Student: A leucine stands out on one helix of this site, a greasy side chain among charged neighbours. The target is a bacterial OmpA-like domain-containing protein, and the binder is a 74-residue minibinder.

Target: MALYLNFDPDKATLRPDAQPVLAEVQKLLADSPDLRLAVQGHTDNTSTPAHNQQLSEARAQAVVAALAQAGIAASRLQAAGFGQTKPLAENTTEAGKAKNRRVELVKL

Starting binder: SEEEYERKLREALRRAADSIRNMFRRQGKGGVTRRDFRRLKRRILKKFRKEFGEEIAERMEQLFDFIEEVYFDN

In silico complex, binder last:
Amino acid sequence: MALYLNFDPDKATLRPDAQPVLAEVQKLLADSPDLRLAVQGHTDNTSTPAHNQQLSEARAQAVVAALAQAGIAASRLQAAGFGQTKPLAENTTEAGKAKNRRVELVKL
Amino acid sequence: SEEEYERKLREALRRAADSIRNMFRRQGKGGVTRRDFRRLKRRILKKFRKEFGEEIAERMEQLFDFIEEVYFDN
């Protein structure tokens, strides 16, 4: 299962609505010392694969930085970017693209 | 608006987390079954869907499913 954080087009900055989700994730990590998470970045299909790979990596790192600022050891987080290669929804509509502009938090 | 969505999301998250914490406090962590957790999840999501709408209810379902995996899956 995954938790999702969404992003604006071409942005790796966290949206304001990410903060309450990350606060709960931080509490869960604090309460479960053995918990490790994959932090997986994704994009829609509106740019080149190379740009989207870099963007997805930057999105994952922004989430890692936020959790690190909350006191979570980086060793508990495994960040990666997947560019546009793993769409959650169809890229044929703006609604689908908005769902694809995301970071997934996945239990390891 | 984004501000209204964020406010609703914060409230939904707080209330869901409080309900889960209260269940574990009342029954002890070893006393809470996956079925107990899923019963709470269904009750909360039904209420939240009506109170906050489908989008926030879907976000809470993701949270409940994630927490279930953390506490009951290896």

Tutor: That is target L28, which faces binder helix 3. Every structure and binding verdict here is computed, and none is measured. Each mutant is made from the incumbent, the best design so far, and judged against it.

Student: Binder L9, in helix 1, rests on target D17, and V70, in helix 3, on target L28 and L35. Is the predicted effect of L9D/V70W on affinity positive, negative, or null?

Tutor: Strongly negative. No reliable bound arrangement emerges. Aspartate may be repelled by target D17, and tryptophan may be too bulky, but their effects can't be separated.

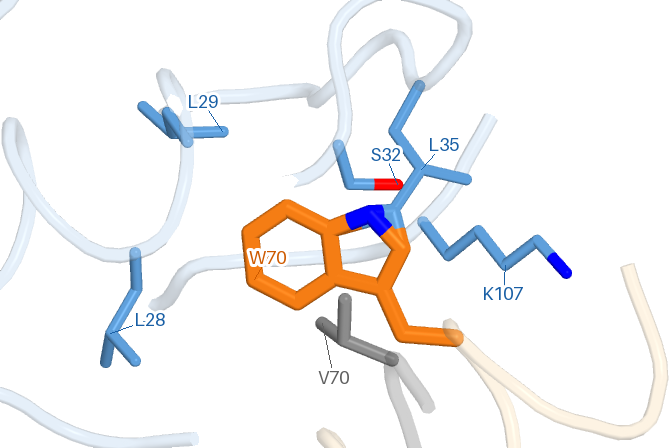
V70W is shown near target L28 and L35, with the old side chain gray, the new one orange and target residues blue. Dashes in these pictures mark polar contacts in a single prediction; a bond that most other predictions lack is treated as absent in the text.

Student: In helix 3, binder R59 hydrogen-bonds to the backbone of target Y4, and D65 touches target M1. Which label fits R59M/D65R: beneficial, detrimental, or neutral?

Tutor: Detrimental, by prediction. R65 still touches target M1, but M59 has no stable partner, and binder F66 loses target A2. Methionine's side chain can't donate that hydrogen bond, which may contribute.

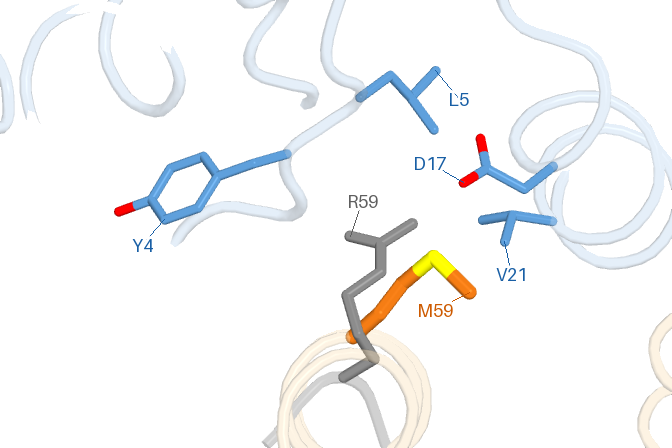
R59M is shown with target Y4, L5, D17 and V21.

Student: What is the net effect when R59Y alone replaces that hydrogen-bonding arginine?

Tutor: A net loss in predicted binding. Y59 lies against target V21, and binder F66 again loses target A2. Binder R21 gains a salt bridge to target D31, and binder Q62 reaches target L3 and the Y4 backbone, yet these apparently don't compensate.

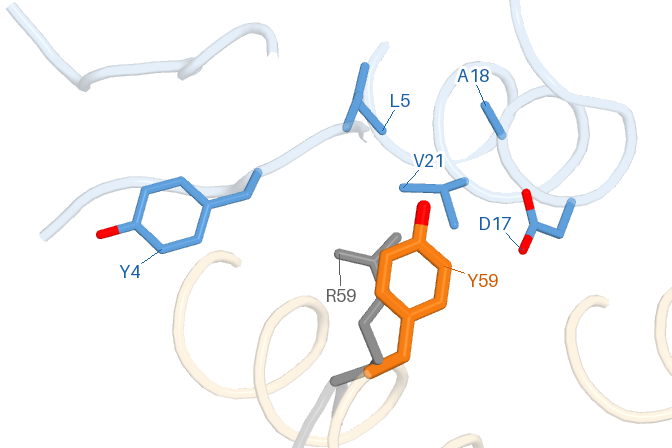
R59Y appears beside target Y4, D17 and V21.

Student: Binder A17, in helix 1, grazes target E24. Binder E69, in helix 3, hydrogen-bonds to the target's M1 backbone and leans on its K107. Verdict on A17L/E69W?

Tutor: Highly detrimental in the model, with no trustworthy placement of the binder. Both edits add bulk, so crowding at either position is plausible.

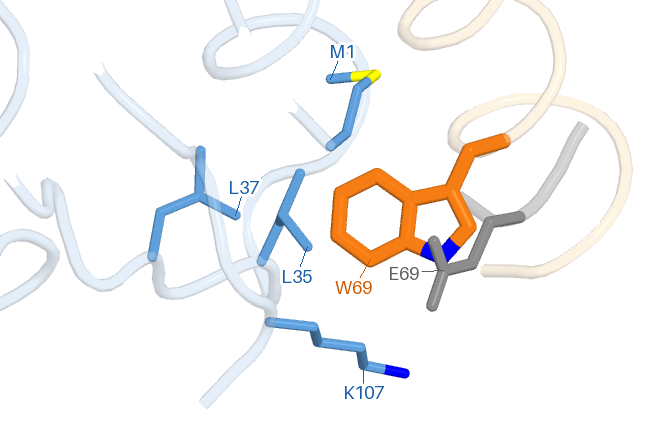
E69W is drawn with target M1, L35, L37 and K107.

Student: I only have budget for mutants that improve binding. Does L63E/D65W qualify? These helix 3 residues touch target L3 and M1, respectively.

Tutor: It doesn't; predicted binding falls sharply, and the complex is uncertain. A charge against the target's nonpolar L3 could be costly, though the tryptophan may also interfere.

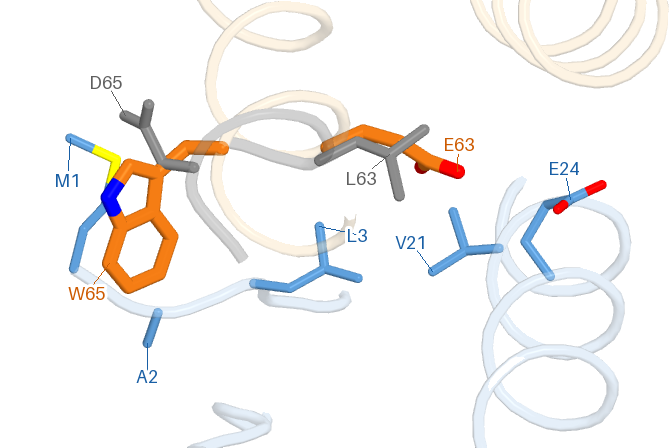
L63E and D65W are shown near target M1, L3 and E24.

Student: In helix 1, binder E6 sits against target P16, while A17 brushes target E24. Does E6D/A17K compromise binding relative to the incumbent?

Tutor: Yes, it's predicted to. The shorter D6 only skims target P16 and D17, and binder K17 lands near target K27. Binder L63 gains target E24, while binder F66 loses target A2. Thinner packing and repulsion between the lysines are both plausible causes.

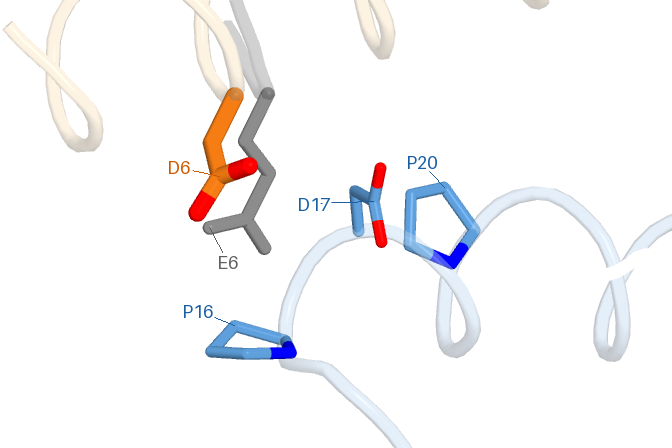
E6D appears with target P16, D17 and P20.

Student: Binder F66, in helix 3, nestles among target A2, L3, L28, L37 and V106. Is the effect of F66E positive, negative, or null?

Tutor: Negative, by a large predicted margin, with no dependable binding mode. This hydrophobic pocket probably can't repay the cost of stripping water from a carboxylate.

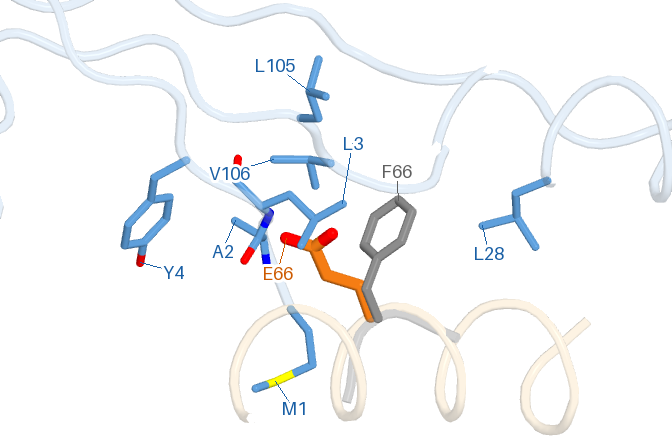
F66E is laid onto the earlier design's pose, near target A2, L3, L28 and V106.

Student: Binder E6 touches target P16, and I67, in helix 3, touches target L28. How would you label E6H/I67L?

Tutor: Detrimental, as modelled. L67 keeps target L28, but H6 merely grazes target D17, and binder F66 loses target A2. The lost proline contact may matter, though neither edit is tested alone.

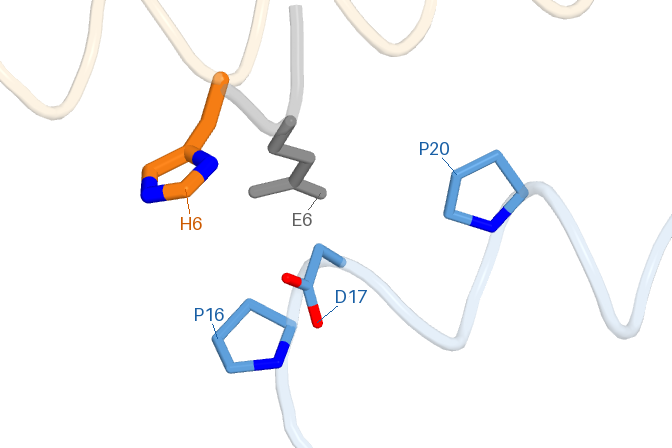
E6H is drawn beside target P16, D17 and P20.

Student: Binder L13, in helix 1, covers target P20 and V21, and L63 meets target L3. What is the net effect of L13K/L63I?

Tutor: A large loss in predicted binding, leaving no credible complex. Lysine brings charge to a nonpolar patch, and isoleucine branches closer to the backbone. Either could spoil the fit.

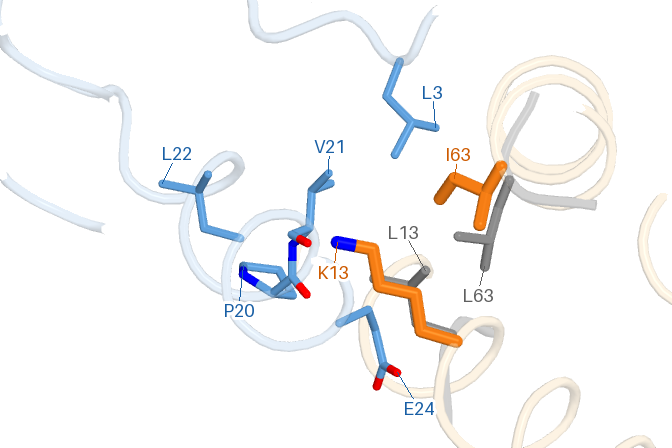
L13K/L63I is overlaid on the earlier design's pose, with target L3, P20 and V21.

Student: Verdict on F66V, which puts valine in the ring's place by target L3 and L28?

Tutor: Severely detrimental, the prediction says, and the binder's position is unresolved. Valine is hydrophobic but probably too short for the pocket, and it suits helices less well. The starting design remains the incumbent.

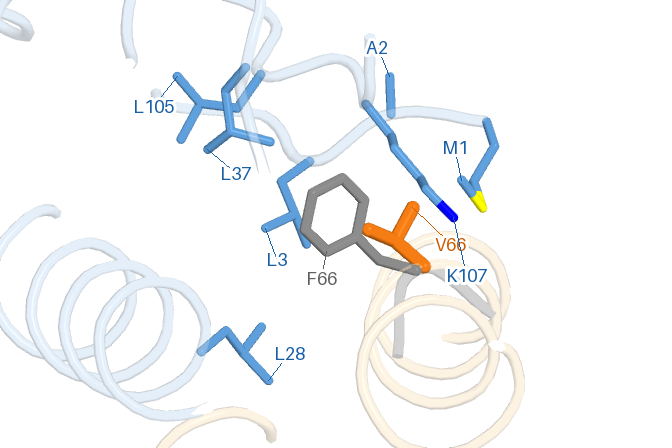
F66V is shown among target A2, L3, L28 and L37.

Student: Does F66L/E69S qualify for my budget? It changes that pocket residue and the glutamate touching target M1 and K107.

Tutor: It qualifies; predicted binding rises greatly, and this becomes the incumbent. L66 rests on target L28, and S69 just brushes target K107. Binder E6 gains target D17, and binder Q62 gains target M1 and A2, while binder D65, Y71 and D73 lose contacts. That hardly explains so large a gain. Perhaps serine lets the helix settle better, but neither edit is isolated.

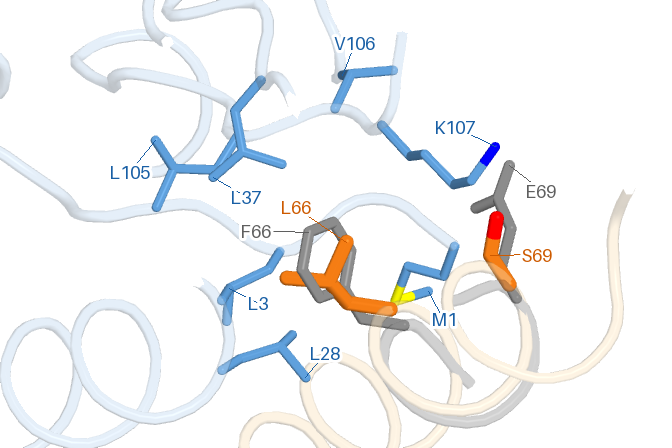
F66L and E69S appear with target M1, L3, L28 and K107.

Student: Binder M60, in helix 3, has no lasting contact with the target. Does M60V compromise binding?

Tutor: No, it's a predicted improvement, and it joins F66L/E69S in the incumbent. V60 has no stable target partner either, so contacts don't explain it. An effect on the binder's own packing is possible.

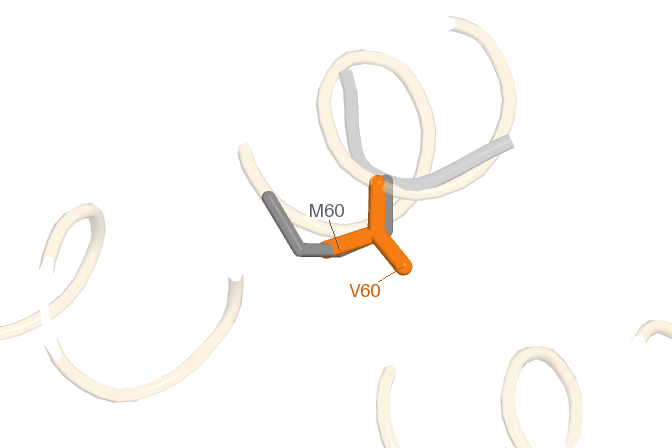
M60V is shown with no target residue near enough to draw.

Student: Binder Y71, in helix 3, now only skims target S32. Is Y71T positive, negative, or null?

Tutor: Essentially null for predicted affinity, so Y71 stays. T71 makes no persistent target contact, suggesting that the ring adds little here.

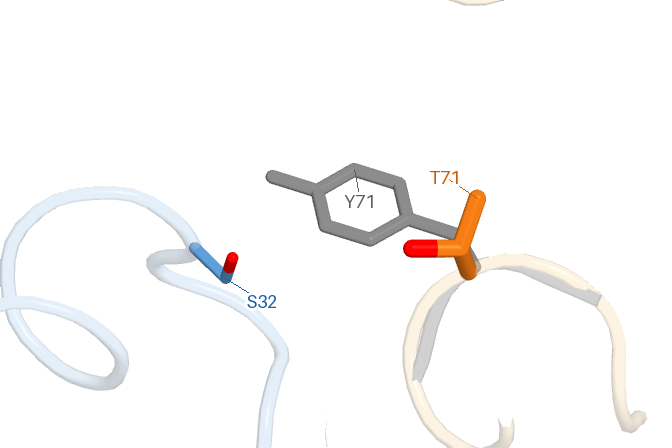
Y71T is drawn beside target S32.

Student: Binder N22, in helix 1, has no regular target partner, while R59 bonds to the target's Y4 backbone. Which label does N22S/R59P get?

Tutor: Neutral in the prediction, so neither edit is kept. S22 remains unengaged, and P59 lightly touches target L3. That is surprising, since proline often disturbs helices and earlier replacements of R59 fare worse. The hydrogen bond seems dispensable in this background, unless S22 compensates.

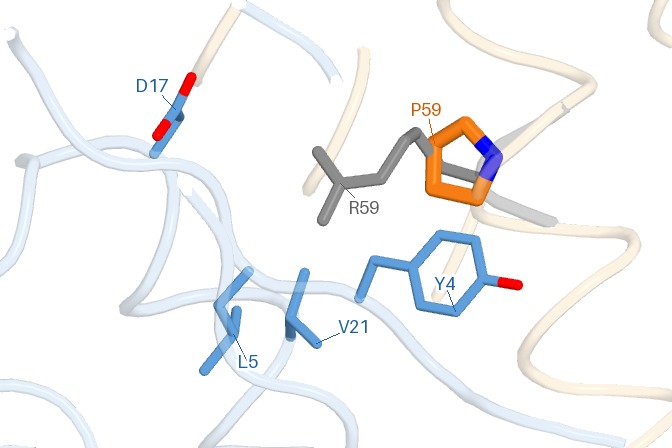
R59P appears near target Y4, L5, D17 and V21.

Student: In this incumbent, E6 lies on target P16 and P20, and L66 on target L3 and L28. What is the net effect of E6L/L66S?

Tutor: A heavy loss in computed binding. L6 touches target P16 and D17. S66 touches target L3 and hydrogen-bonds to its backbone, but leaves target L28, and contacts shift elsewhere too. I suspect the underfilled pocket, although E6L may share the blame.

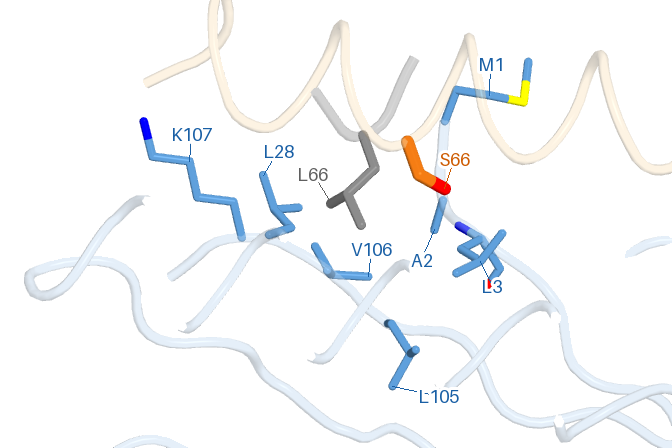
L66S is shown with target L3, L28 and V106.

Student: Binder L63 now leans on target E24, and Y71 grazes target S32. Verdict on L63R/Y71N?

Tutor: Strongly detrimental, as predicted without any convincing bound arrangement. Since Y71T is tolerated, suspicion falls on the arginine. Position 63 may need leucine's shape even beside an acidic target residue.

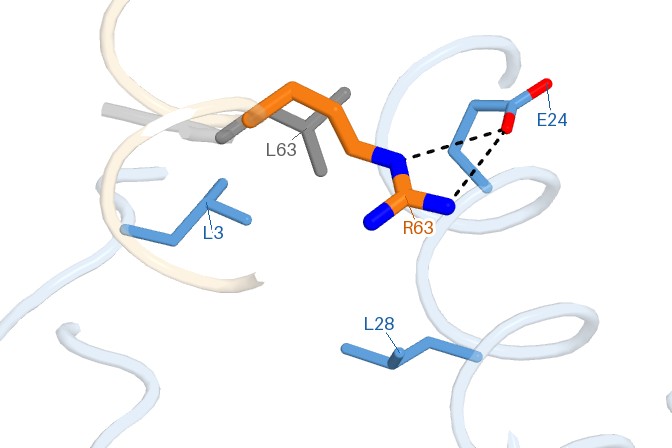
L63R is drawn among target L3, E24 and L28.

Student: Does E6V/L66F earn a place in my budget? Again, E6 starts on target P16 and P20, and L66 on target L3 and L28.

Tutor: It does; expected binding goes up, and both edits enter the incumbent. V6 spans target P16, D17 and P20, while F66 reaches target A2, L3, L28, L37 and V106. Binder E2 gains a salt bridge to target R15, and binder R10 a hydrogen bond to target Q19, although the bond from binder R59 to target Y4 is among the contacts lost. Valine plausibly suits the proline rings, and phenylalanine seems to fill the pocket more fully, but the credit belongs to the pair.

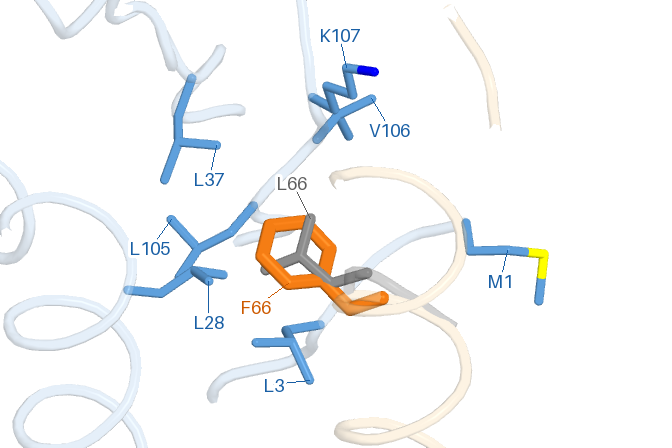
L66F appears among target L3, L28, L37 and V106.

Student: Binder L13 covers target P20 and V21, and Q62, in helix 3, rests on target Y4. Does L13D/Q62G compromise binding?

Tutor: Yes, severely, in the model. D13 only skims target P20, V21 and E24, and G62 scarcely reaches target L3. Binder E2 loses its salt bridge, and binder F66 trades target A2 for L105. Aspartate probably suits the nonpolar patch poorly, and glycine may loosen the helix.

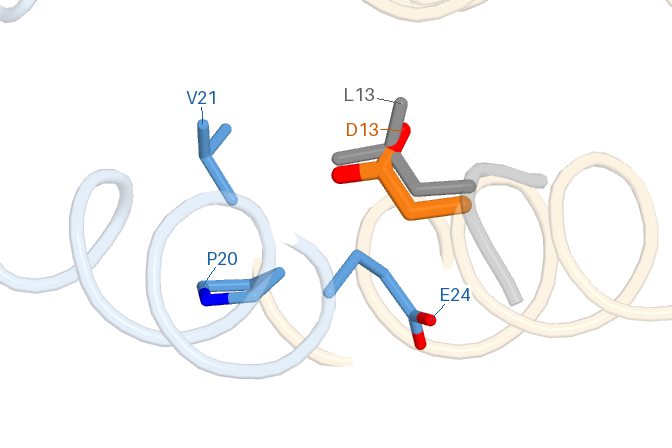
L13D is shown beside target P20, V21 and E24.

Student: Binder R14, in helix 1, lightly touches target E24 and K27. Is R14K positive, negative, or null?

Tutor: Null, or nearly so, by prediction, and the incumbent stands. K14 keeps the same charge and the same faint contacts, which likely explains it.

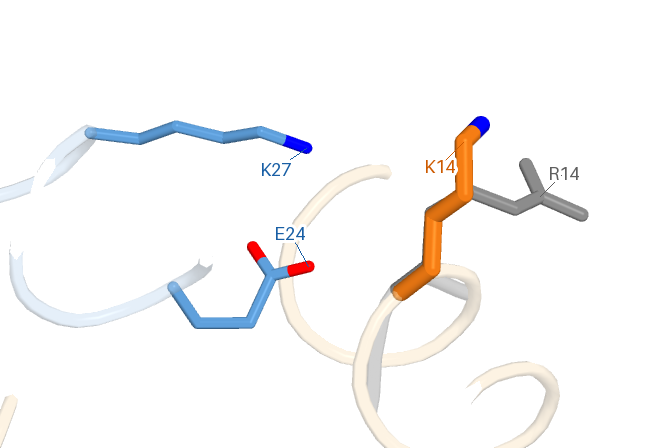
R14K is drawn with target E24 and K27.

Student: Which design is best overall?

Tutor: The one carrying E6V/M60V/E69S, with position 66 back at phenylalanine. It is predicted to bind far better than the start, and its interface is modelled with confidence.

Final binder: SEEEYVRKLREALRRAADSIRNMFRRQGKGGVTRRDFRRLKRRILKKFRKEFGEEIAERVEQLFDFIESVYFDN

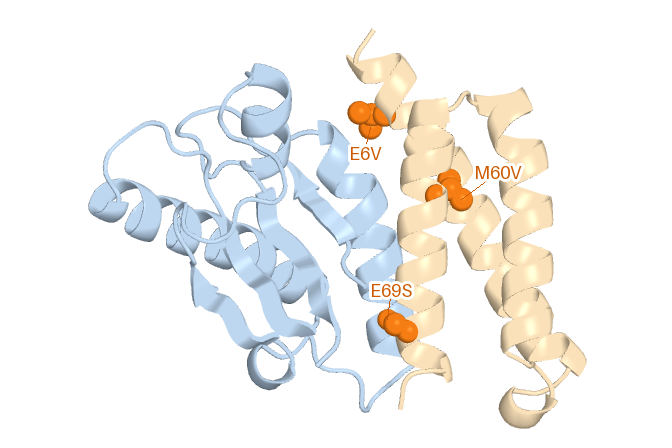
The whole final complex is shown with the target pale blue, the binder pale orange and the side chains that differ from the start as orange spheres.

Student: So what does this target want from a binder?

Tutor: The predictions favor hydrophobic anchors on helices 1 and 3. Binder position 66 needs a sizeable nonpolar side chain, phenylalanine or leucine, for the pocket around target L3 and L28. Glutamate and valine fare badly there, as does the mutant carrying serine. Binder L63 and V70 flank that anchor, while binder L9 and L13 cover the target helix around D17, P20 and V21. Keeping them is favored, though that evidence comes from paired edits.

The best design also has valine at binder position 6 against the target's prolines, a small serine at 69 beside target K107, and valine at 60, the only one of these edits with a benefit shown alone. Its polar links include binder E2 to target R15, R10 to target Q19, R21 to target E24 and R59 to target D17. Binder positions 14 and 71 look more forgiving.

The predictions argue against charge at binder positions 9, 13, 63 and 66, against a short side chain in the pocket and, more tentatively, against tryptophan at 65, 69 or 70 and an added lysine beside target K27.